# An antibody Fv against a lipocalin-like protein

The target was a lipocalin-like domain-containing protein from Alphaproteobacteria, and the binder was an antibody Fv with a heavy chain (HC) and a light chain (LC). All structures and binding effects here were computed, not observed.

Target sequence: MSRDPASMTGLWHGLYSYPERLRPVFFVATLISHGSGFSGRTQEAAAGAEGTPLALGAAVAGREGGGTVEFTKTYEGAWQHTVLYAGRLSADRTEIEGAWTIPGIWSGRFLMRRGEMAEEAELRRAWEEA

Starting design: VH: EVQLQQSGAELVRPGASVKLSCTASGFIFTDYAMHWVKQRPEQGLEWIGRIYPDDGDTRYAPKFQDKATITADTSSNTAYLQLSSLTSEDTAVYYCTRESRPLPNVFDYWGQGTTLTVSS VL: DIQMTQTTSSLSASLGDRVTISCRASQDVRNKLNWYQQKPDGTVKLLIYYNKFLYSGVPSRFSGSGSGTDYSLTISNLEQEDIATYFCQQIYGGVLTFGGGTKVEIK

In silico complex, binder last:
Amino acid sequence: MSRDPASMTGLWHGLYSYPERLRPVFFVATLISHGSGFSGRTQEAAAGAEGTPLALGAAVAGREGGGTVEFTKTYEGAWQHTVLYAGRLSADRTEIEGAWTIPGIWSGRFLMRRGEMAEEAELRRAWEEA
Amino acid sequence: EVQLQQSGAELVRPGASVKLSCTASGFIFTDYAMHWVKQRPEQGLEWIGRIYPDDGDTRYAPKFQDKATITADTSSNTAYLQLSSLTSEDTAVYYCTRESRPLPNVFDYWGQGTTLTVSS
Amino acid sequence: DIQMTQTTSSLSASLGDRVTISCRASQDVRNKLNWYQQKPDGTVKLLIYYNKFLYSGVPSRFSGSGSGTDYSLTISNLEQEDIATYFCQQIYGGVLTFGGGTKVEIK
Repeated sequence: MSRDPASMTGLWHGLYSYPERLRPVFFVATLISHGSGFSGRTQEAAAGAEGTPLALGAAVAGREGGGTVEFTKTYEGAWQHTVLYAGRLSADRTEIEGAWTIPGIWSGRFLMRRGEMAEEAELRRAWEEA
Repeated sequence: EVQLQQSGAELVRPGASVKLSCTASGFIFTDYAMHWVKQRPEQGLEWIGRIYPDDGDTRYAPKFQDKATITADTSSNTAYLQLSSLTSEDTAVYYCTRESRPLPNVFDYWGQGTTLTVSS
Repeated sequence: DIQMTQTTSSLSASLGDRVTISCRASQDVRNKLNWYQQKPDGTVKLLIYYNKFLYSGVPSRFSGSGSGTDYSLTISNLEQEDIATYFCQQIYGGVLTFGGGTKVEIK
């Protein structure tokens, strides 16, 4: 169905923020494709320092097709809400940009990357330019 | 385990200044906004303001703009609330609280409170 | 600023009772409303966020309801440890504001 370059499988890094407070939160997502679907986990960095354990995990389930990516993120542990993510996958399939929603409550933007340009510094530069 | 340990009770005279402290442990201090909340006896809670410890950015409720100064020391994982020109209206319990990481303005952990008494 | 009103400042109820605490906002806060519990010793804990979601470790007897300007916290089966003062908080406006609190006592 999908090949490694065409699948969602891999290690993704991301940023998301709330609209009035543009202090984006860095996260890591480990995704595994199954056809047009994918699943995985996110972990949000608790610290800006390299090597610090991530404090907050979430489960991911989603679909990709036609350049569109949609997934749910459901936090594990202390939080019980689900966040909806919807975005566009870049032509080289290394970047996703879009919006997240907690229905009826909040929405904001997100950016995710895999590969060589996925380092936090590069991701934050792309965030500022977008 | 997340803990916010606040400084002890203060008894001060009108016109003085005071600096209250809130020391964090069990989490990465620079990753979380820290807020201060005032509670007068038999009254509700009032939001004073918050700081992002990583860059020192602050925001205050308008009524506290000229009363309160919030700072943070990242080397000691401590947030501070300084109150100036004290009057009897400043007699209260002051709480520090941590803003949730995934959710803005949701306060998931609170310090034990510091009682400030302003009396002549 | 958005005013939050808890018209009942104190109530008494029996163990096992269903207790409802009201919170009214001066304008629509779009479910951006939290509930906190303050124990008699001053300890404050998050109970409910975004009106409807229980925070970790909060017993399922607590629930939030309402929308728009009218919100409530319900304790379905009052227990001894629920003796506390309960505060609503709106986070929709740029200035965060709390209700005046409702003290719950066992009679």

Numbering ran sequentially along each chain rather than following an antibody scheme. In the starting design, HC CDR-H3 lay against target Y18, L56, Y75 and W79. LC CDR-L2 and nearby framework covered target A78 through H81, while LC K32 and Y50 met target I105 and W106. HC D54 and D55 formed salt bridges with target R23. Each variant was built on the incumbent, the best design up to that point, and compared with it.

## CDR-L1 and CDR-H3

LC K32S shortened a CDR-L1 lysine that had rested against target I105 and W106. In the prediction, it seemed not to matter for binding. The serine only grazed target I105, and HC R59 no longer sat near the like-charged target R21. The lysine was apparently dispensable, but the incumbent stayed.

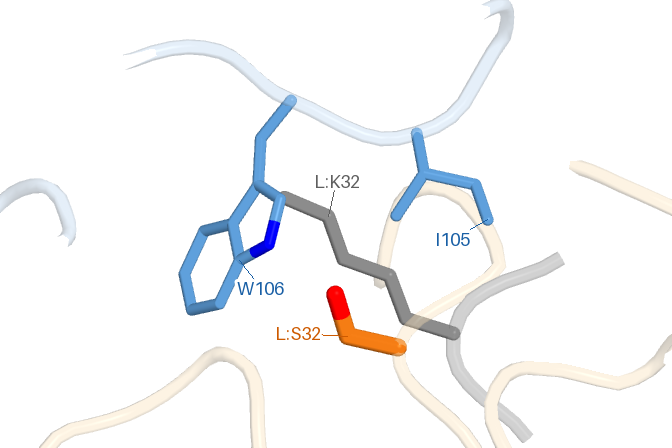
LC K32S is shown beside target I105 and W106, with the old side chain gray, the new one orange and target residues blue. Here and below, any dashes link polar atoms that lie close in one sampled model; the text follows the consensus of the predictions, so the two can differ.

The next variant paired HC L103N with LC G94E. The CDR-H3 leucine had touched target W79 and H81, while the CDR-L3 glycine had no lasting contact. With both substitutions present, predicted binding appeared enhanced. HC N103 kept only the contact with target W79, and LC E94 stayed clear of the target. The contacts did not explain the gain, and neither substitution could be credited alone. Both were carried forward in the new incumbent.

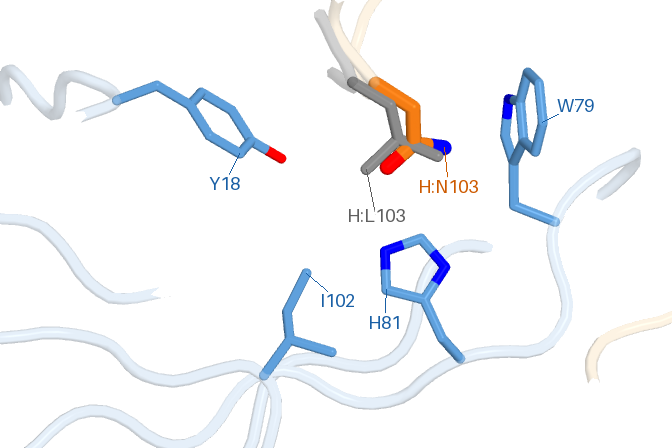
HC L103N is shown with target Y18, W79, H81 and I102.

HC N105E put an acid in CDR-H3 where asparagine had brushed target R21. Computed affinity roughly matched the incumbent's. The glutamate formed a salt bridge with target R21 and leaned on target L22, and the LC I91 backbone also hydrogen-bonded to that arginine. The cost of stripping water from the charges may have offset their pairing. The substitution was not kept.

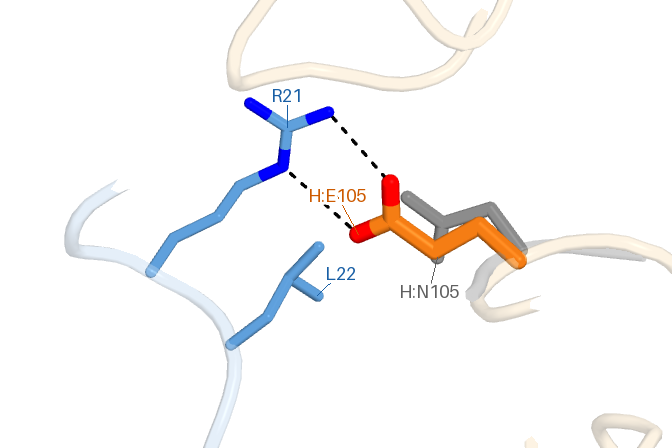
HC N105E is shown with target R21 and L22.

## CDR-L2 and its flanking framework

LC Y49R replaced a framework tyrosine that had lain against target W79 and H81, hydrogen-bonding to the H81 side chain and the backbone of target Q80 and H81. The predicted hold on the target became much looser. No reliable binding arrangement emerged, so the new contacts could not be read. A flexible, charged arginine probably could not reproduce the ring's fit and hydroxyl placement.

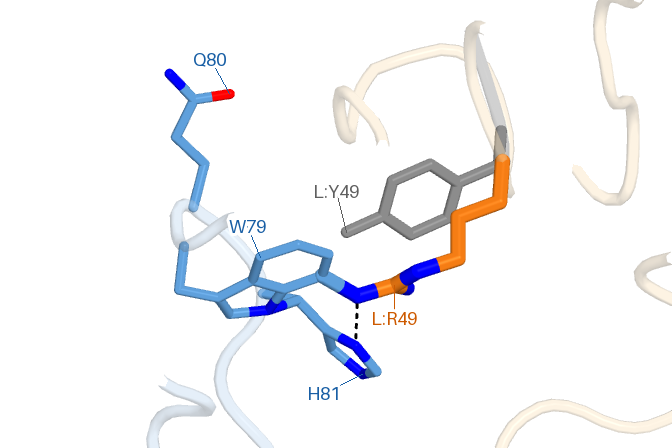
LC Y49R is shown with target W79, Q80 and H81.

LC F53L and LC Y55F came together in CDR-L2, where the phenylalanine had covered target Q80 and H81 and the tyrosine had met target A78 and W79. The model indicated severely impaired binding. LC L53 reached only target H81, while LC F55 kept both partners. The binder shifted, LC Y49 lost its hydrogen bond to the target H81 backbone, and the HC R101 backbone gained one to target Y18. Either the lost ring or the lost hydroxyl could have been responsible.

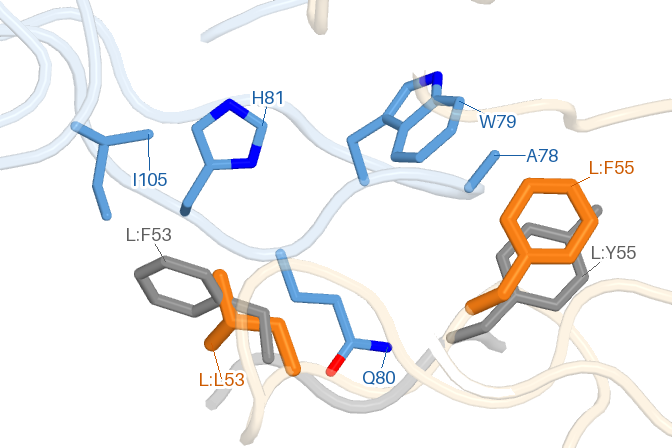
LC F53L and Y55F are shown with target A78, W79, Q80, H81 and I105.

LC Y50K and LC Y55R exchanged two tyrosines for basic residues. LC Y50 had touched target I105 and W106 and hydrogen-bonded to the latter, while LC Y55 had rested on target A78 and W79. This variant was predicted to be a far worse binder than the incumbent. Its placement on the target was too uncertain to interpret. Charges probably suited these largely nonpolar surfaces poorly, though the two effects could not be separated.

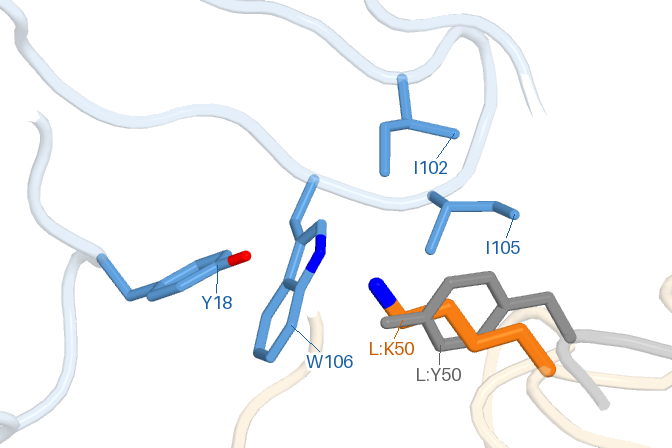
LC Y50K is shown with target Y18, I102, I105 and W106.

LC F53A removed the ring lying over target Q80 and H81. In the model, it seemed to hurt binding badly. Alanine made no persistent contact, and LC Y49 again lost its bond to the target H81 backbone. New contacts of HC P104 with target W106 and LC Y50 with target I102 did not compensate. The ring may have both covered the target and steadied LC Y49.

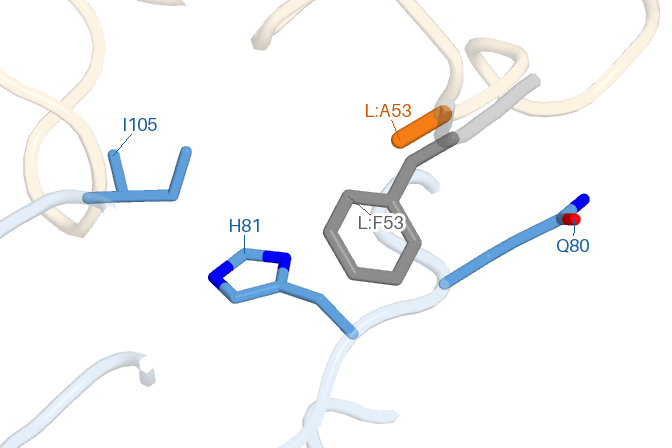
LC F53A is shown with target Q80, H81 and I105.

## CDR-H3 and the surface around target W79

HC P102V replaced a proline that had nestled against target L56, Y75 and W79, with a backbone hydrogen bond to target Y18. With valine present, predicted binding appeared greatly diminished. All those contacts persisted, so they did not account for the drop. Proline restricts backbone rotation and may have held CDR-H3 in a suitable shape.

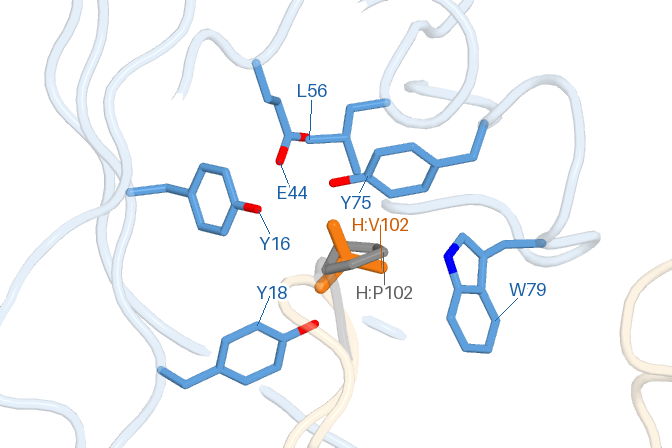
HC P102V is shown with target Y16, Y18, E44, L56, Y75 and W79.

LC F53T put a small, polar, branched residue in place of the ring on target Q80 and H81. Computed affinity decreased relative to the incumbent. Threonine touched target Q80 but not H81. The penalty was milder than alanine's, consistent with threonine preserving part of the ring's coverage.

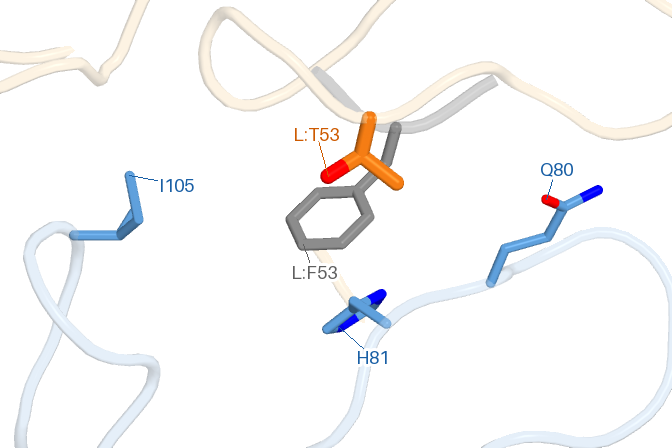
LC F53T is shown with target Q80, H81 and I105.

HC R101K and HC N103D were combined in CDR-H3. The arginine had hydrogen-bonded to the target A45 backbone, and the asparagine had rested on target W79. The modelled hold on the target was looser. HC K101 only skimmed target A45 and A46, while HC D103 traded target W79 for a hydrogen bond to target H81. Among other changes, LC K32 gained a salt bridge with target E20 but lost a hydrogen bond to the target I105 backbone. The new polar pairings seemingly did not repay the losses, though neither substitution could be singled out.

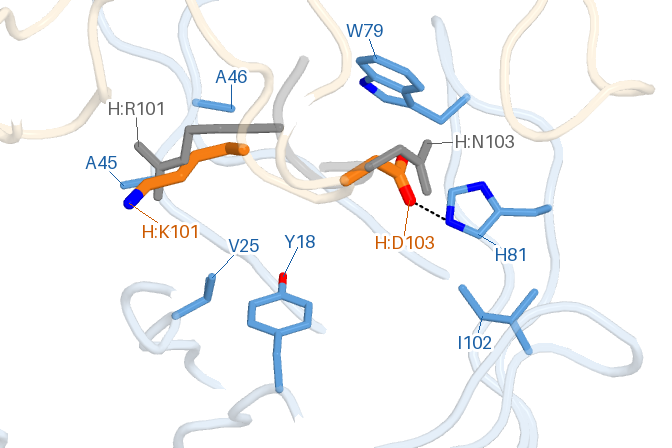
HC R101K and N103D are shown with target Y18, V25, A45, A46, W79, H81 and I102.

LC Y49F removed just the hydroxyl from the tyrosine that hydrogen-bonded to target Q80 and H81 and lay against target W79. The model pointed to impaired binding. The ring still met target W79 and H81, but the hydrogen bonds vanished and LC F53 lost touch with target Q80. Given the larger loss with arginine, both ring and hydroxyl probably contributed.

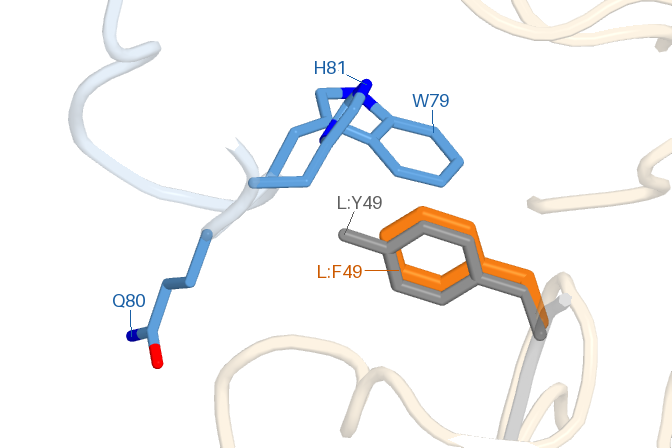
LC Y49F is shown with target W79, Q80 and H81.

## CDR-H1, CDR-H2 and CDR-L1

HC F27N and HC Y52D replaced a CDR-H1 ring that had grazed target A47 and a CDR-H2 ring that had lain along target R23. This variant was predicted to bind less well than the incumbent. HC N27 had no stable contact, and HC D52 scarcely reached target R23. HC D55 lost its salt bridge to that arginine, while HC R50 moved against the like-charged target R21. The tyrosine may have positioned target R23 better than another acid could, but its substitution was not tested alone.

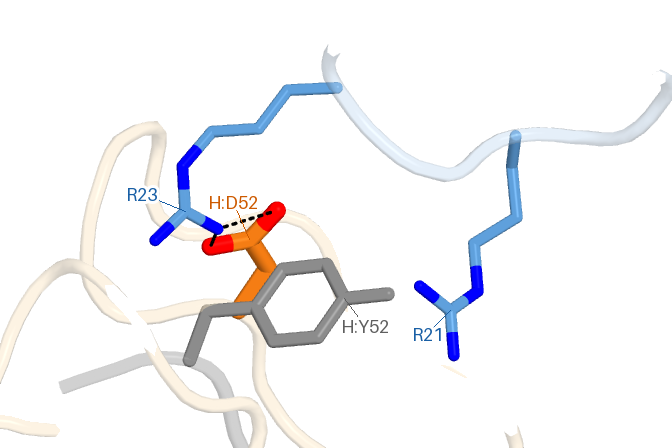
HC Y52D is shown with target R21 and R23.

LC K32L replaced the lysine that, in the incumbent, touched target I105 and W106 and hydrogen-bonded to the I105 backbone. In the prediction, it seemed to help binding. Leucine kept both contacts without the hydrogen bond. LC Y50 let go of target W106, while HC I28 settled on target P53, and HC D31 and R101 on target A46. Since serine had made little difference, the gain plausibly came from nonpolar bulk rather than charge removal alone. This variant became the incumbent.

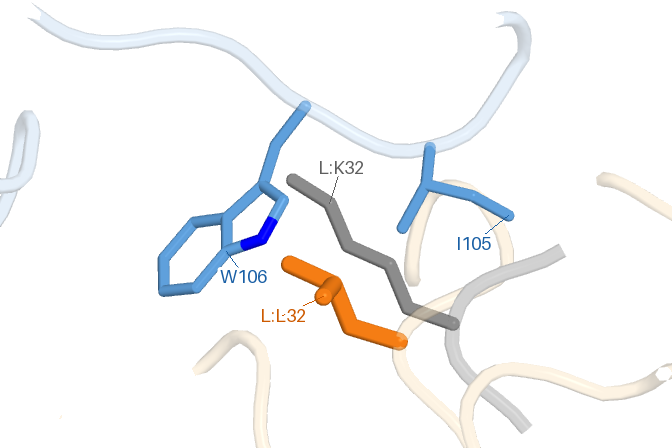
LC K32L is shown with target I105 and W106.

HC D31S shortened the CDR-H1 aspartate resting on target A46. With serine present, predicted binding appeared essentially unaffected. Serine made only a glancing contact there, and HC R101 no longer pressed against target A45. These contacts seemed to contribute little, and the incumbent was retained.

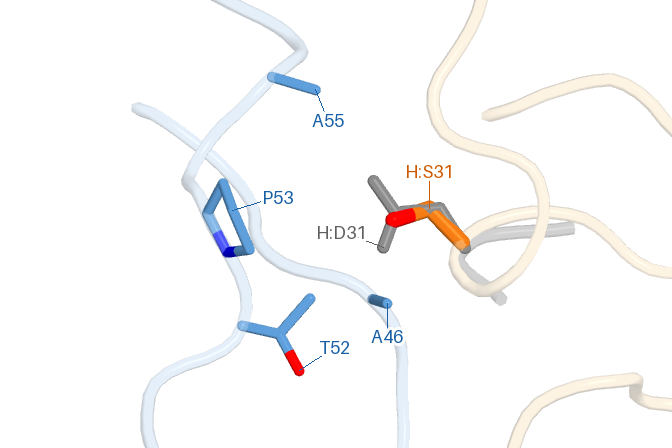
HC D31S is shown with target A46, T52, P53 and A55.

## The interface as a whole

The best design carried HC L103N, LC G94E and LC K32L. It was predicted to bind far better than the starting design, with a confidently modelled interface.

Final design: VH: EVQLQQSGAELVRPGASVKLSCTASGFIFTDYAMHWVKQRPEQGLEWIGRIYPDDGDTRYAPKFQDKATITADTSSNTAYLQLSSLTSEDTAVYYCTRESRPNPNVFDYWGQGTTLTVSS VL: DIQMTQTTSSLSASLGDRVTISCRASQDVRNLLNWYQQKPDGTVKLLIYYNKFLYSGVPSRFSGSGSGTDYSLTISNLEQEDIATYFCQQIYGEVLTFGGGTKVEIK

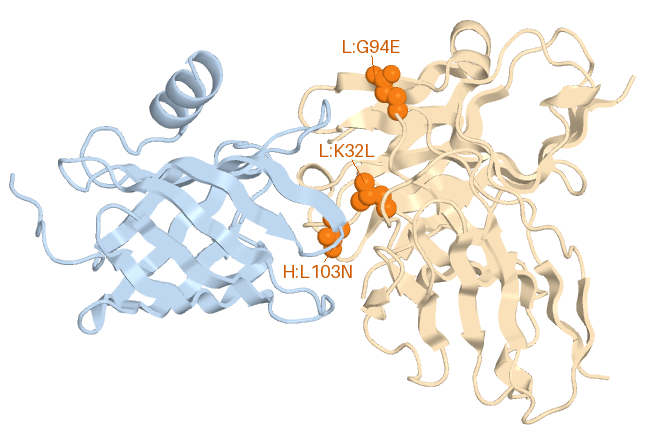
The final complex is shown with the target pale blue, the binder pale orange and the side chains that differ from the start as orange spheres.

The predictions favored an aromatic surface against target A78 through H81, with tyrosine at LC 49 for its ring and hydroxyl, and phenylalanine at LC 53. They also favored proline at HC 102, against target L56, Y75 and W79, and nonpolar leucine at LC 32, against target I105 and W106. Paired substitutions gave less direct support for keeping LC Y50, LC Y55, HC Y52 and HC R101, and for adopting HC N103 with LC E94.

The modelled results argued against shrinking the interface rings, replacing them with charged residues, or removing the HC 102 proline. An extra salt bridge to target R21 brought no predicted benefit.